Mutating a minibinder against an MmcQ/YjbR family protein

A phenylalanine on a loop marks the binding site on our target, an MmcQ/YjbR family DNA-binding protein. The site also holds tryptophans, smaller nonpolar side chains and charged residues. Every structure and binding effect described here is computed, and none is measured.

Target sequence: MLTAEIEKLALSLPGTQENAHFGARDFRVGNRIFMTLPEAGRAVFKFTPDQQRMLLETEPGVCAAVPGGWGARGWTSLYFVGADNELIRQSMETAWRNVAPRRLAIKSGDH

Starting minibinder sequence: SKTFEEKIRDFFEELEKRVREFVENVSRGMRSGEANDREALDDLEDVEMLFFLYKERVLRSIAQ

Structure prediction before any mutation:
């Protein structure tokens, strides 16, 4: 998936707004970051530690915990150039749901 | 005797320390539990995380 497709997909999620800090874009809902694009080919998602552990166990070739304390809190890199499109979509929705106001998360279609 | 990379790393480490101390001081003062206080803290933590990722990107570019 191309970077522009990642951005378009993120902005399709209800209530999502784009910002930029330090020359990189971040994506927020309810003014909370769920995804940022710190460099080409890498997205960083706001996961819980349990969600991170599951992803690292099932997809170790395309993801890694962010170093240090931020990784311990669940922030996780996904190298999306080599990742399956459905994995990218699921990861993004998971991160979005972690920070979205409850009313938006319910309306967007629970699984 | 410090290299440029070491100087830049030291700079970022000092900034991160100062930001963390600020966040902790603000947290200590905001123990009222007000929602507005929590939103401000969440915003600052998000910016701190973005700064960390920027630091790592800069340091990698220098190490090349």
């Amino acid at each position: 998936m191309l970077t522009a497709e990642i951005e378009k997909l993120a902005l399709s999620l209800p209530g999502t707004q784009e910002n930029a800090h330090f020359g990189a874009r971040d994506f927020r809902v309810g003014n909370r970051i769920f995804m940022t694009l710190p460099e080409a080919g890498r997205a960083v998602f706001k996961f819980t530690p349990d969600q991170q552990r599951m992803l690292l166990e099932t997809e170790p070739g395309v993801c890694a915990a962010v170093p240090g304390g931020w990784g311990a809190r669940g922030w996780t890199s996904l190298y999306f150039v080599g990742a399956d499109n459905e994995l990218i979509r699921q990861s993004m929705e998971t991160a979005w749901r972690n920070v979205a106001p409850r009313r938006l998360a319910i309306k967007s279609g629970d699984h | 005797s410090k290299t440029f990379e070491e100087k830049i790393r030291d700079f970022f480490e000092e900034l991160e320390k100062r930001v963390r101390e600020f966040v902790e001081n603000v947290s200590r003062g905001m123990r009222s539990g007000e929602a507005n206080d929590r939103e401000a803290l969440d915003d600052l933590e998000d910016v701190e995380m973005l700064f960390f990722l920027y630091k790592e990107r800069v340091l990698r570019s220098i190490a090349q």

The 64-residue binder initially meets the target through its second helix. Each step mutates the baseline, the best design so far, and is compared with it.

Consider M49F with R60K. Does the pair raise, lower, or preserve binding? It lowers predicted binding. Binder Met49 normally rests against target Trp70 and Trp75, while binder Arg60 forms a salt bridge with target Glu39. The variant has no reliable bound structure, and neither mutation can be blamed alone.

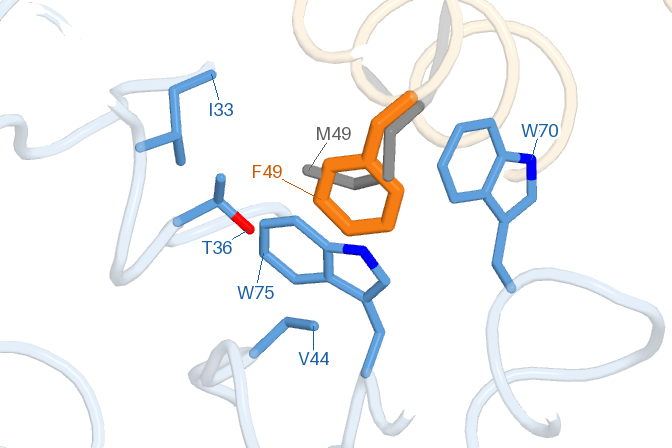
M49F, with the old side chain gray, the new one orange, and target residues including Trp70 and Trp75 blue. The close-ups each come from a single predicted structure, whose polar contacts are dashed; the description keeps to bonds found in a majority of the models.

Is M49F with R60E an upgrade? No, a predicted downgrade. Glutamate could ease repulsion from target Arg42 but would face the like charge of target Glu39. Both losing pairs contain M49F, hinting that a rigid ring suits the tryptophans less well than flexible methionine.

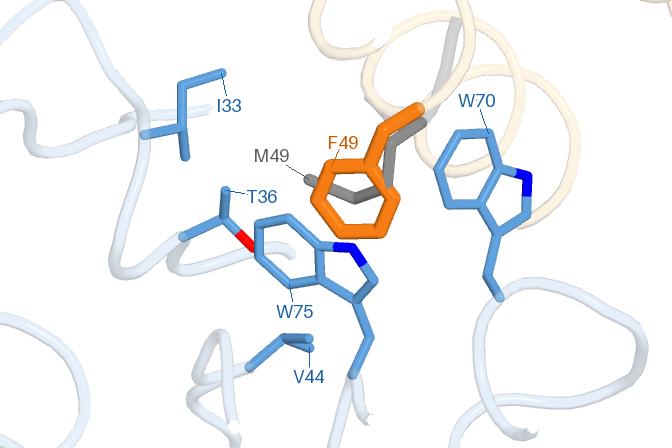
M49F among target Ile33, Trp70 and Trp75.

Is Y54W tolerated without loss of affinity? No, much predicted affinity is lost. Binder Tyr54 lies against target Phe22, the loop phenylalanine. No dependable placement emerges with tryptophan, perhaps because its larger ring system does not fit there.

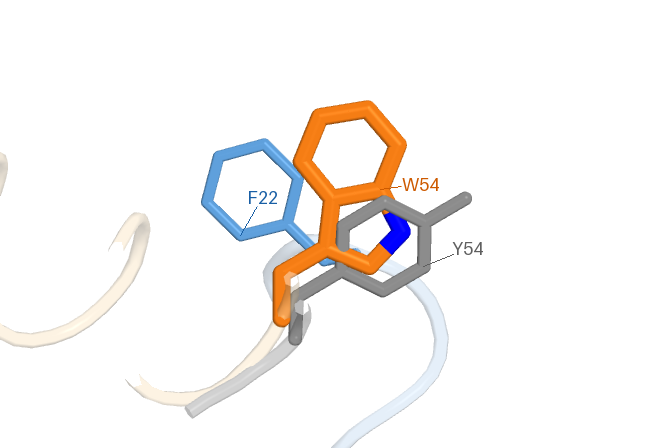
Y54W beside target Phe22, with the variant laid onto the baseline's pose.

Would one anticipate weaker binding from F51N with F52M? Yes, weaker binding is predicted. Binder Phe51 touches target Phe22, and binder Phe52 covers target Val66, Pro67 and Trp70. Removing both rings plausibly sacrifices nonpolar packing, though the new arrangement is uncertain.

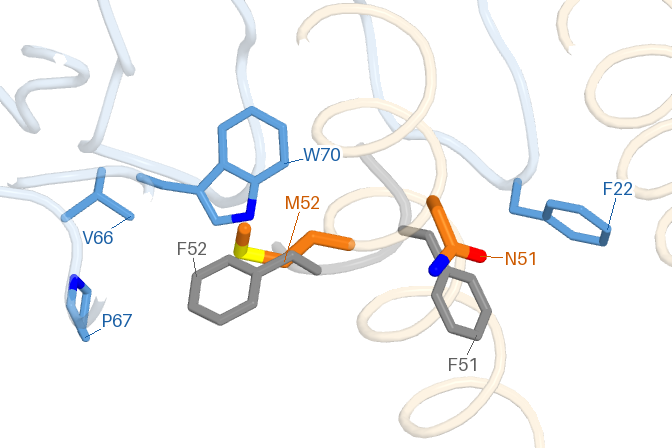
F51N and F52M with target Phe22, Val66, Pro67 and Trp70.

Does D42F with R60E make this a better binder? No, it is predicted to be far worse. Binder Asp42 pairs with target Arg32, and binder Arg60 with target Glu39. Neither replacement can keep its salt bridge, which may explain why no convincing complex emerges.

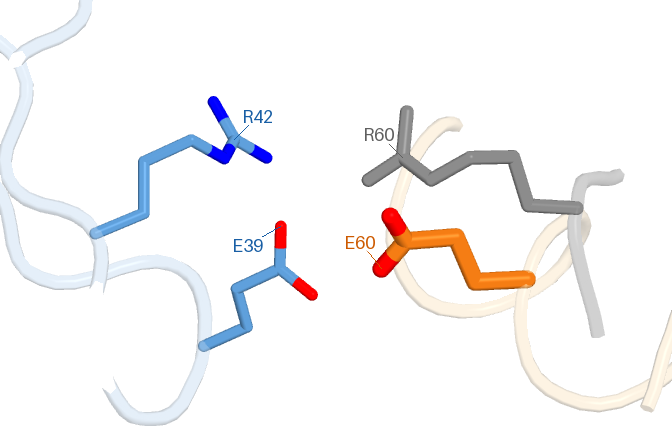
R60E near target Glu39 and Arg42.

Consider D43I with M49S. Does binding rise, fall, or hold? It falls sharply in the prediction. Isoleucine cannot reproduce the hydrogen bond from binder Asp43 to target Asn31, and serine is probably too small and polar to replace methionine against the target tryptophans. The new contacts are unresolved.

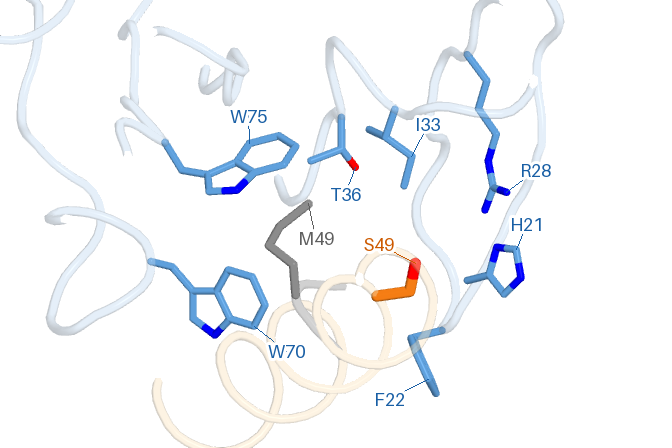
M49S near target Ile33, Trp70 and Trp75, with the variant laid onto the baseline's pose.

Is E48I with L50F an upgrade? No, a large predicted downgrade. Binder Glu48 leans on target Trp70, while binder Leu50 nestles among target His21, Phe22, Asp26, Ile33 and Thr36. Phenylalanine might overfill that hollow, but with paired mutations and no trustworthy structure, this is an inference.

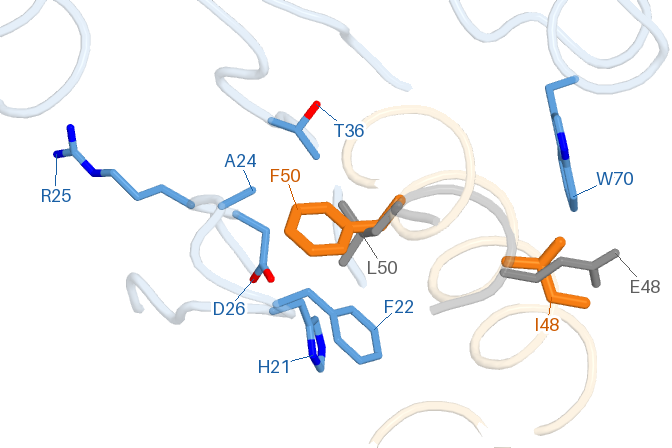
E48I and L50F with target His21, Phe22, Asp26, Thr36 and Trp70.

Is E45D with E48Q tolerated without loss of affinity? No, predicted affinity drops. Binder Glu45 only grazes target Trp70, which binder Glu48 contacts more fully. Shortening one side chain and neutralizing the other seem mild changes, yet the binder's placement becomes uncertain. The contacts do not explain why.

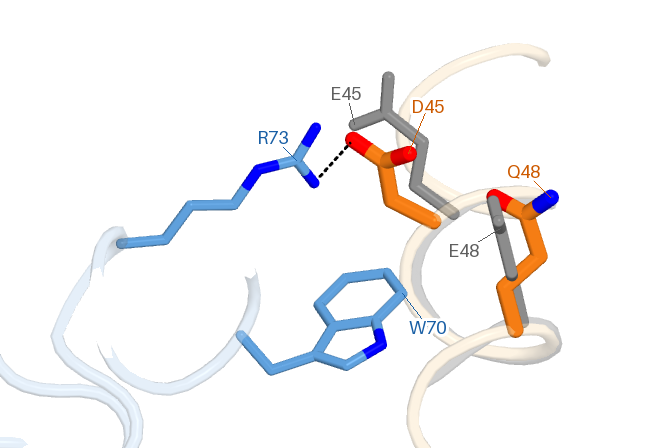
E45D and E48Q beside target Trp70 and Arg73.

Would one anticipate V47F with M49I to bind less well than the baseline? Yes, weaker binding is expected. Binder Val47 hardly reaches target Phe22, whereas binder Met49 sits against the target tryptophans. Branched isoleucine may follow those rings poorly, although no reliable structure separates the two effects.

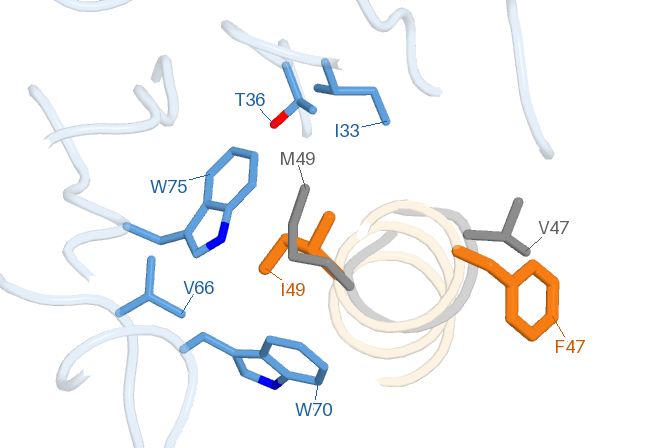
V47F and M49I, with target Ile33, Trp70 and Trp75.

Does E45Q with F52Y make this a better binder? No, a much worse one by prediction. Binder Glu45 loses its charge near target Trp70, and binder Phe52 gains a hydroxyl where it meets target Val66, Pro67 and Trp70. Burying that polar group could be costly, but its position is unresolved.

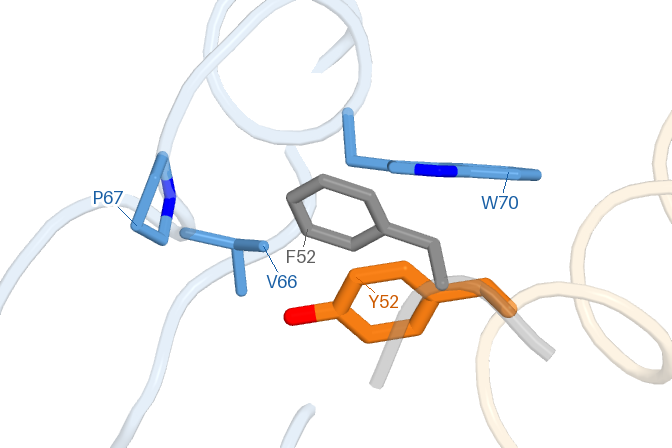
F52Y with target Val66, Pro67 and Trp70.

Consider F4V with R18E. Does the pair raise, lower, or preserve binding? It raises predicted binding greatly, and both mutations enter the baseline. Both lie in the binder's first helix, where neither original residue steadily touches the target. Binder Val4 still does not, but binder Glu18 lies against target His21 and Phe22, hydrogen bonding to the histidine and to the phenylalanine's backbone. Elsewhere, binder Glu14 reaches target Phe22, and binder Glu45 engages target Arg32 and Trp70. Glu18, a good hydrogen bond acceptor, looks the likelier contributor, though this step does not isolate it.

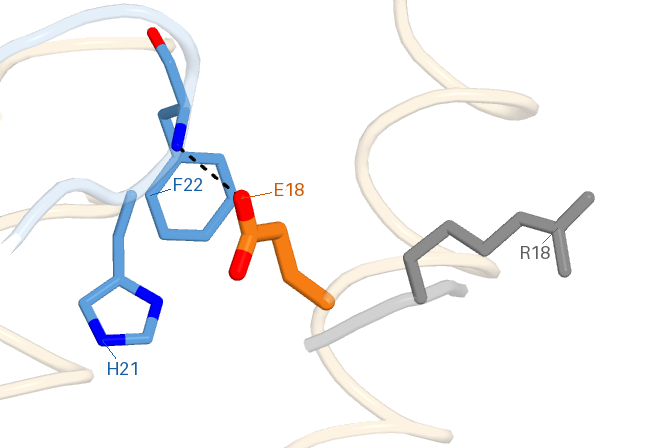
R18E beside target His21 and Phe22, with the old binder laid onto the new pose.

Is D46Y an upgrade? No, a steep predicted downgrade. In the new baseline, binder Asp46 forms a salt bridge with target Arg32 and a hydrogen bond to the backbone of target Ile33. Bulky, neutral tyrosine probably cannot replace this compact acid, and the variant finds no clear placement.

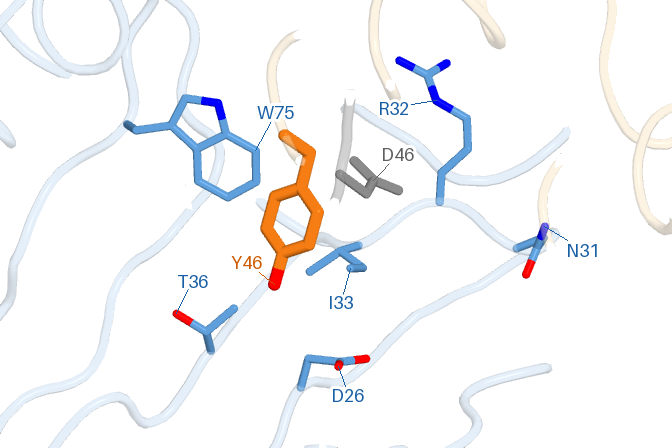
D46Y near target Asn31, Arg32 and Ile33.

Is M49D with R57N tolerated without loss of affinity? No, the predicted loss is large. Aspartate puts a charge where binder Met49 meets target Ile33, Trp70 and Trp75. Asparagine lacks the reach that lets binder Arg57 hydrogen bond to the target backbone at Phe22 and Pro38. Either could hurt, and the new contacts are uncertain.

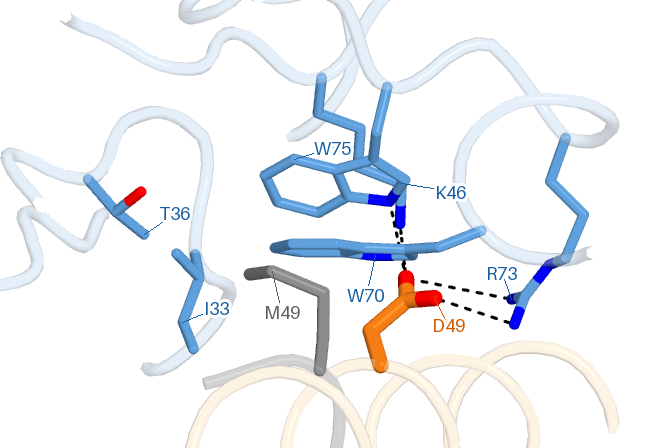
M49D among target Ile33, Trp70 and Trp75.

Would one anticipate weaker binding from L53F? Yes, far weaker binding is predicted. Binder Leu53 fits against target Pro38, Val44 and Val66. Phenylalanine keeps these neighbors and adds target Arg42, but binder Asp46 loses its hydrogen bond to the target backbone, and binder Arg57 stops packing against target Pro38 and Glu39. Binder Glu56 also approaches the like charge of target Glu39. The larger ring seems to shift the helix at the expense of other contacts.

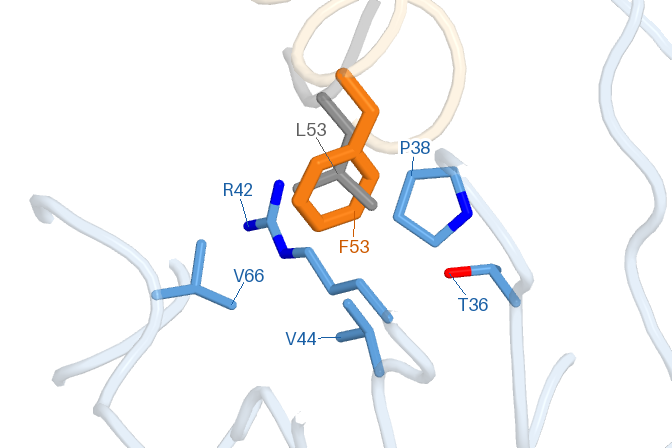
L53F against target Pro38, Arg42, Val44 and Val66.

Does E18S make this a better binder? No, it is predicted to be far worse. Serine still touches target Phe22 but loses the hydrogen bonds to its backbone and to target His21, and binder Met49 parts from target Ile33. This suggests that glutamate's reach and carboxylate matter at binder position 18.

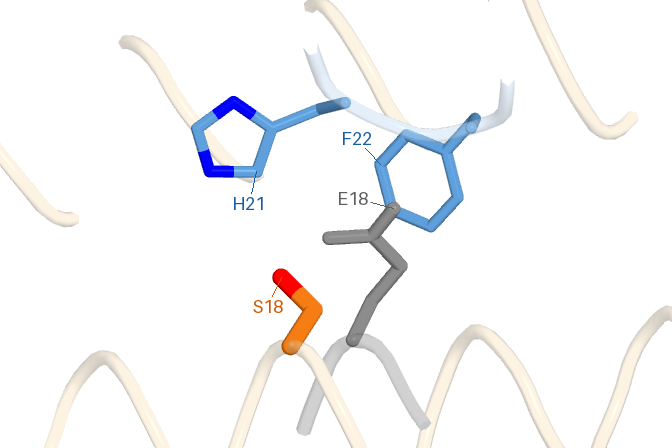
E18S beside target His21 and Phe22.

Consider R57H. Does it raise, lower, or preserve binding? It lowers predicted binding. Histidine hydrogen bonds to target Glu39 but gives up arginine's bonds to the target backbone at Phe22 and Pro38. A short ring apparently cannot span these loops as the long arginine does.

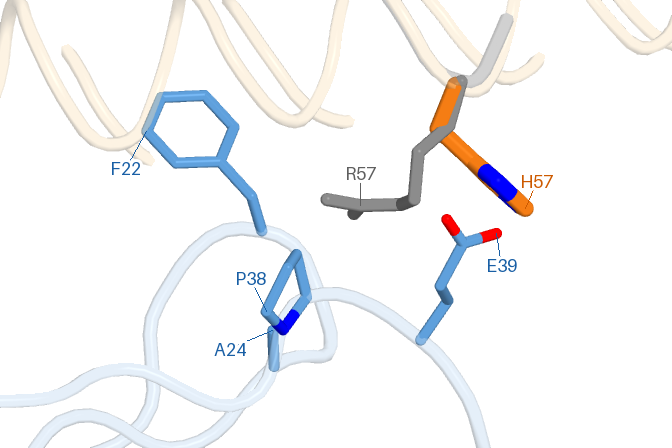
R57H with target Phe22, Pro38 and Glu39.

Is D46P with L50F an upgrade? No, a major predicted downgrade, with no credible bound structure. Proline removes the acid facing target Arg32 and may distort the binder's helix, while phenylalanine again risks crowding the hollow beside target His21 and Phe22. Their separate costs are unknown.

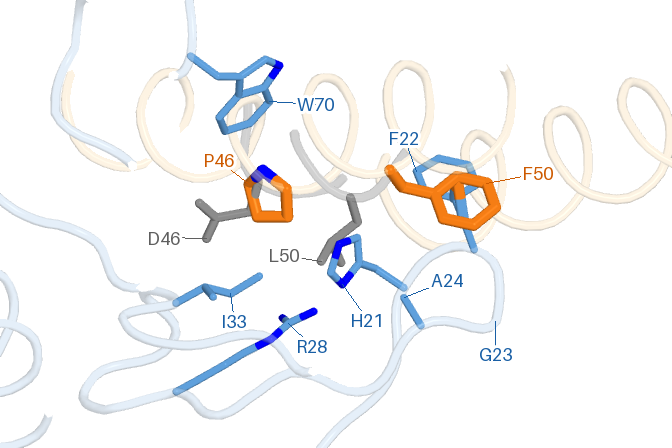
D46P and L50F with target His21, Phe22 and Ile33.

Is L50Q with R57H tolerated without loss of affinity? No, predicted affinity falls heavily. R57H alone costs less, so L50Q probably adds to the damage. Although the new contacts are unresolved, a polar amide seems a poor substitute for leucine against target Phe22 and Ile33.

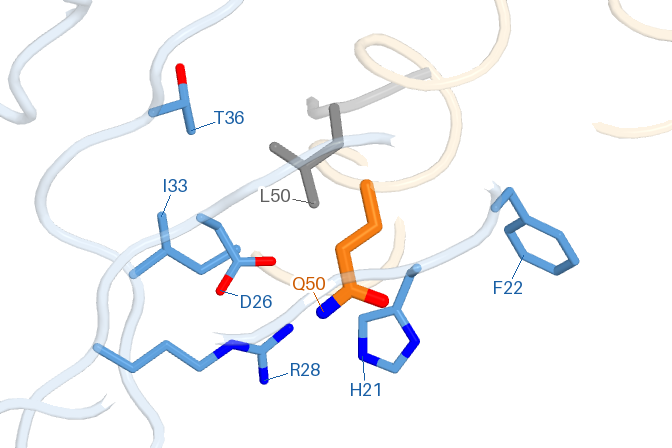
L50Q among target His21, Phe22, Asp26, Ile33 and Thr36.

Would one anticipate V47F to bind less well than the baseline? No, better binding is predicted, and the mutation is kept. Where valine only brushes target Phe22, phenylalanine rests against it, plausibly because the ring closes a gap. Binder Leu15 now touches that residue too, and binder Asp43 takes over from binder Glu45 in pairing with target Arg32. This casts suspicion on M49I in the earlier V47F pair, although the baseline differs.

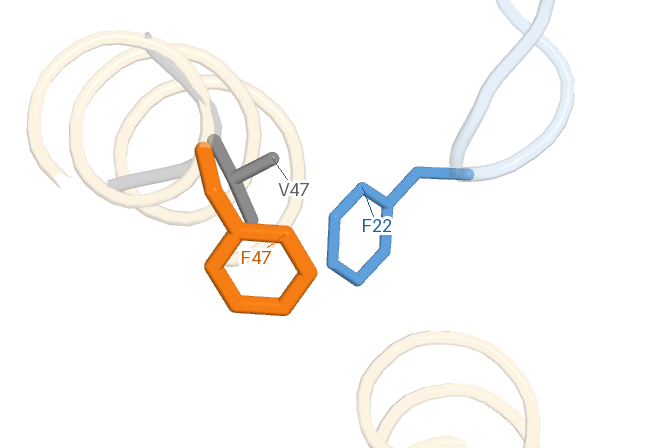
V47F beside target Phe22.

The best design in the series carries F4V, R18E and V47F. It has a confidently modelled interface and is predicted to bind far better than the start.

Final sequence: SKTVEEKIRDFFEELEKEVREFVENVSRGMRSGEANDREALDDLEDFEMLFFLYKERVLRSIAQ

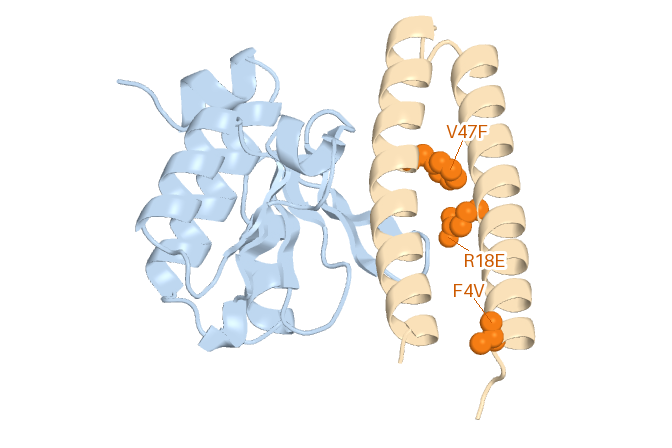
The final complex, with the target pale blue, the binder pale orange, and the side chains changed by F4V, R18E and V47F as orange spheres.

For this target, the predictions favor surrounding its Phe22 with both binder helices: aromatic Phe47, Phe51 and Tyr54 for packing, and Glu18 for hydrogen bonds to target His21 and the loop backbone. They favor a closely fitted nonpolar center on the binder, with flexible Met49 against the target tryptophans, Phe52 near target Pro67, and leucines at 50 and 53. Around it, they favor binder aspartates at 42, 43 and 46 facing target Arg32, and a long binder Arg57 reaching the target backbone. Several of these preferences rest only on contacts and paired mutations.

The predictions argue most directly against enlarging binder positions 53 or 54, shortening 18 or 57, and replacing the acid at 46 with a bulky ring. Paired mutations also caution against polar or aromatic residues at 49 and 50. Extra bulk appears useful where a side chain falls short of the target, as at 47, and risky where it already fits.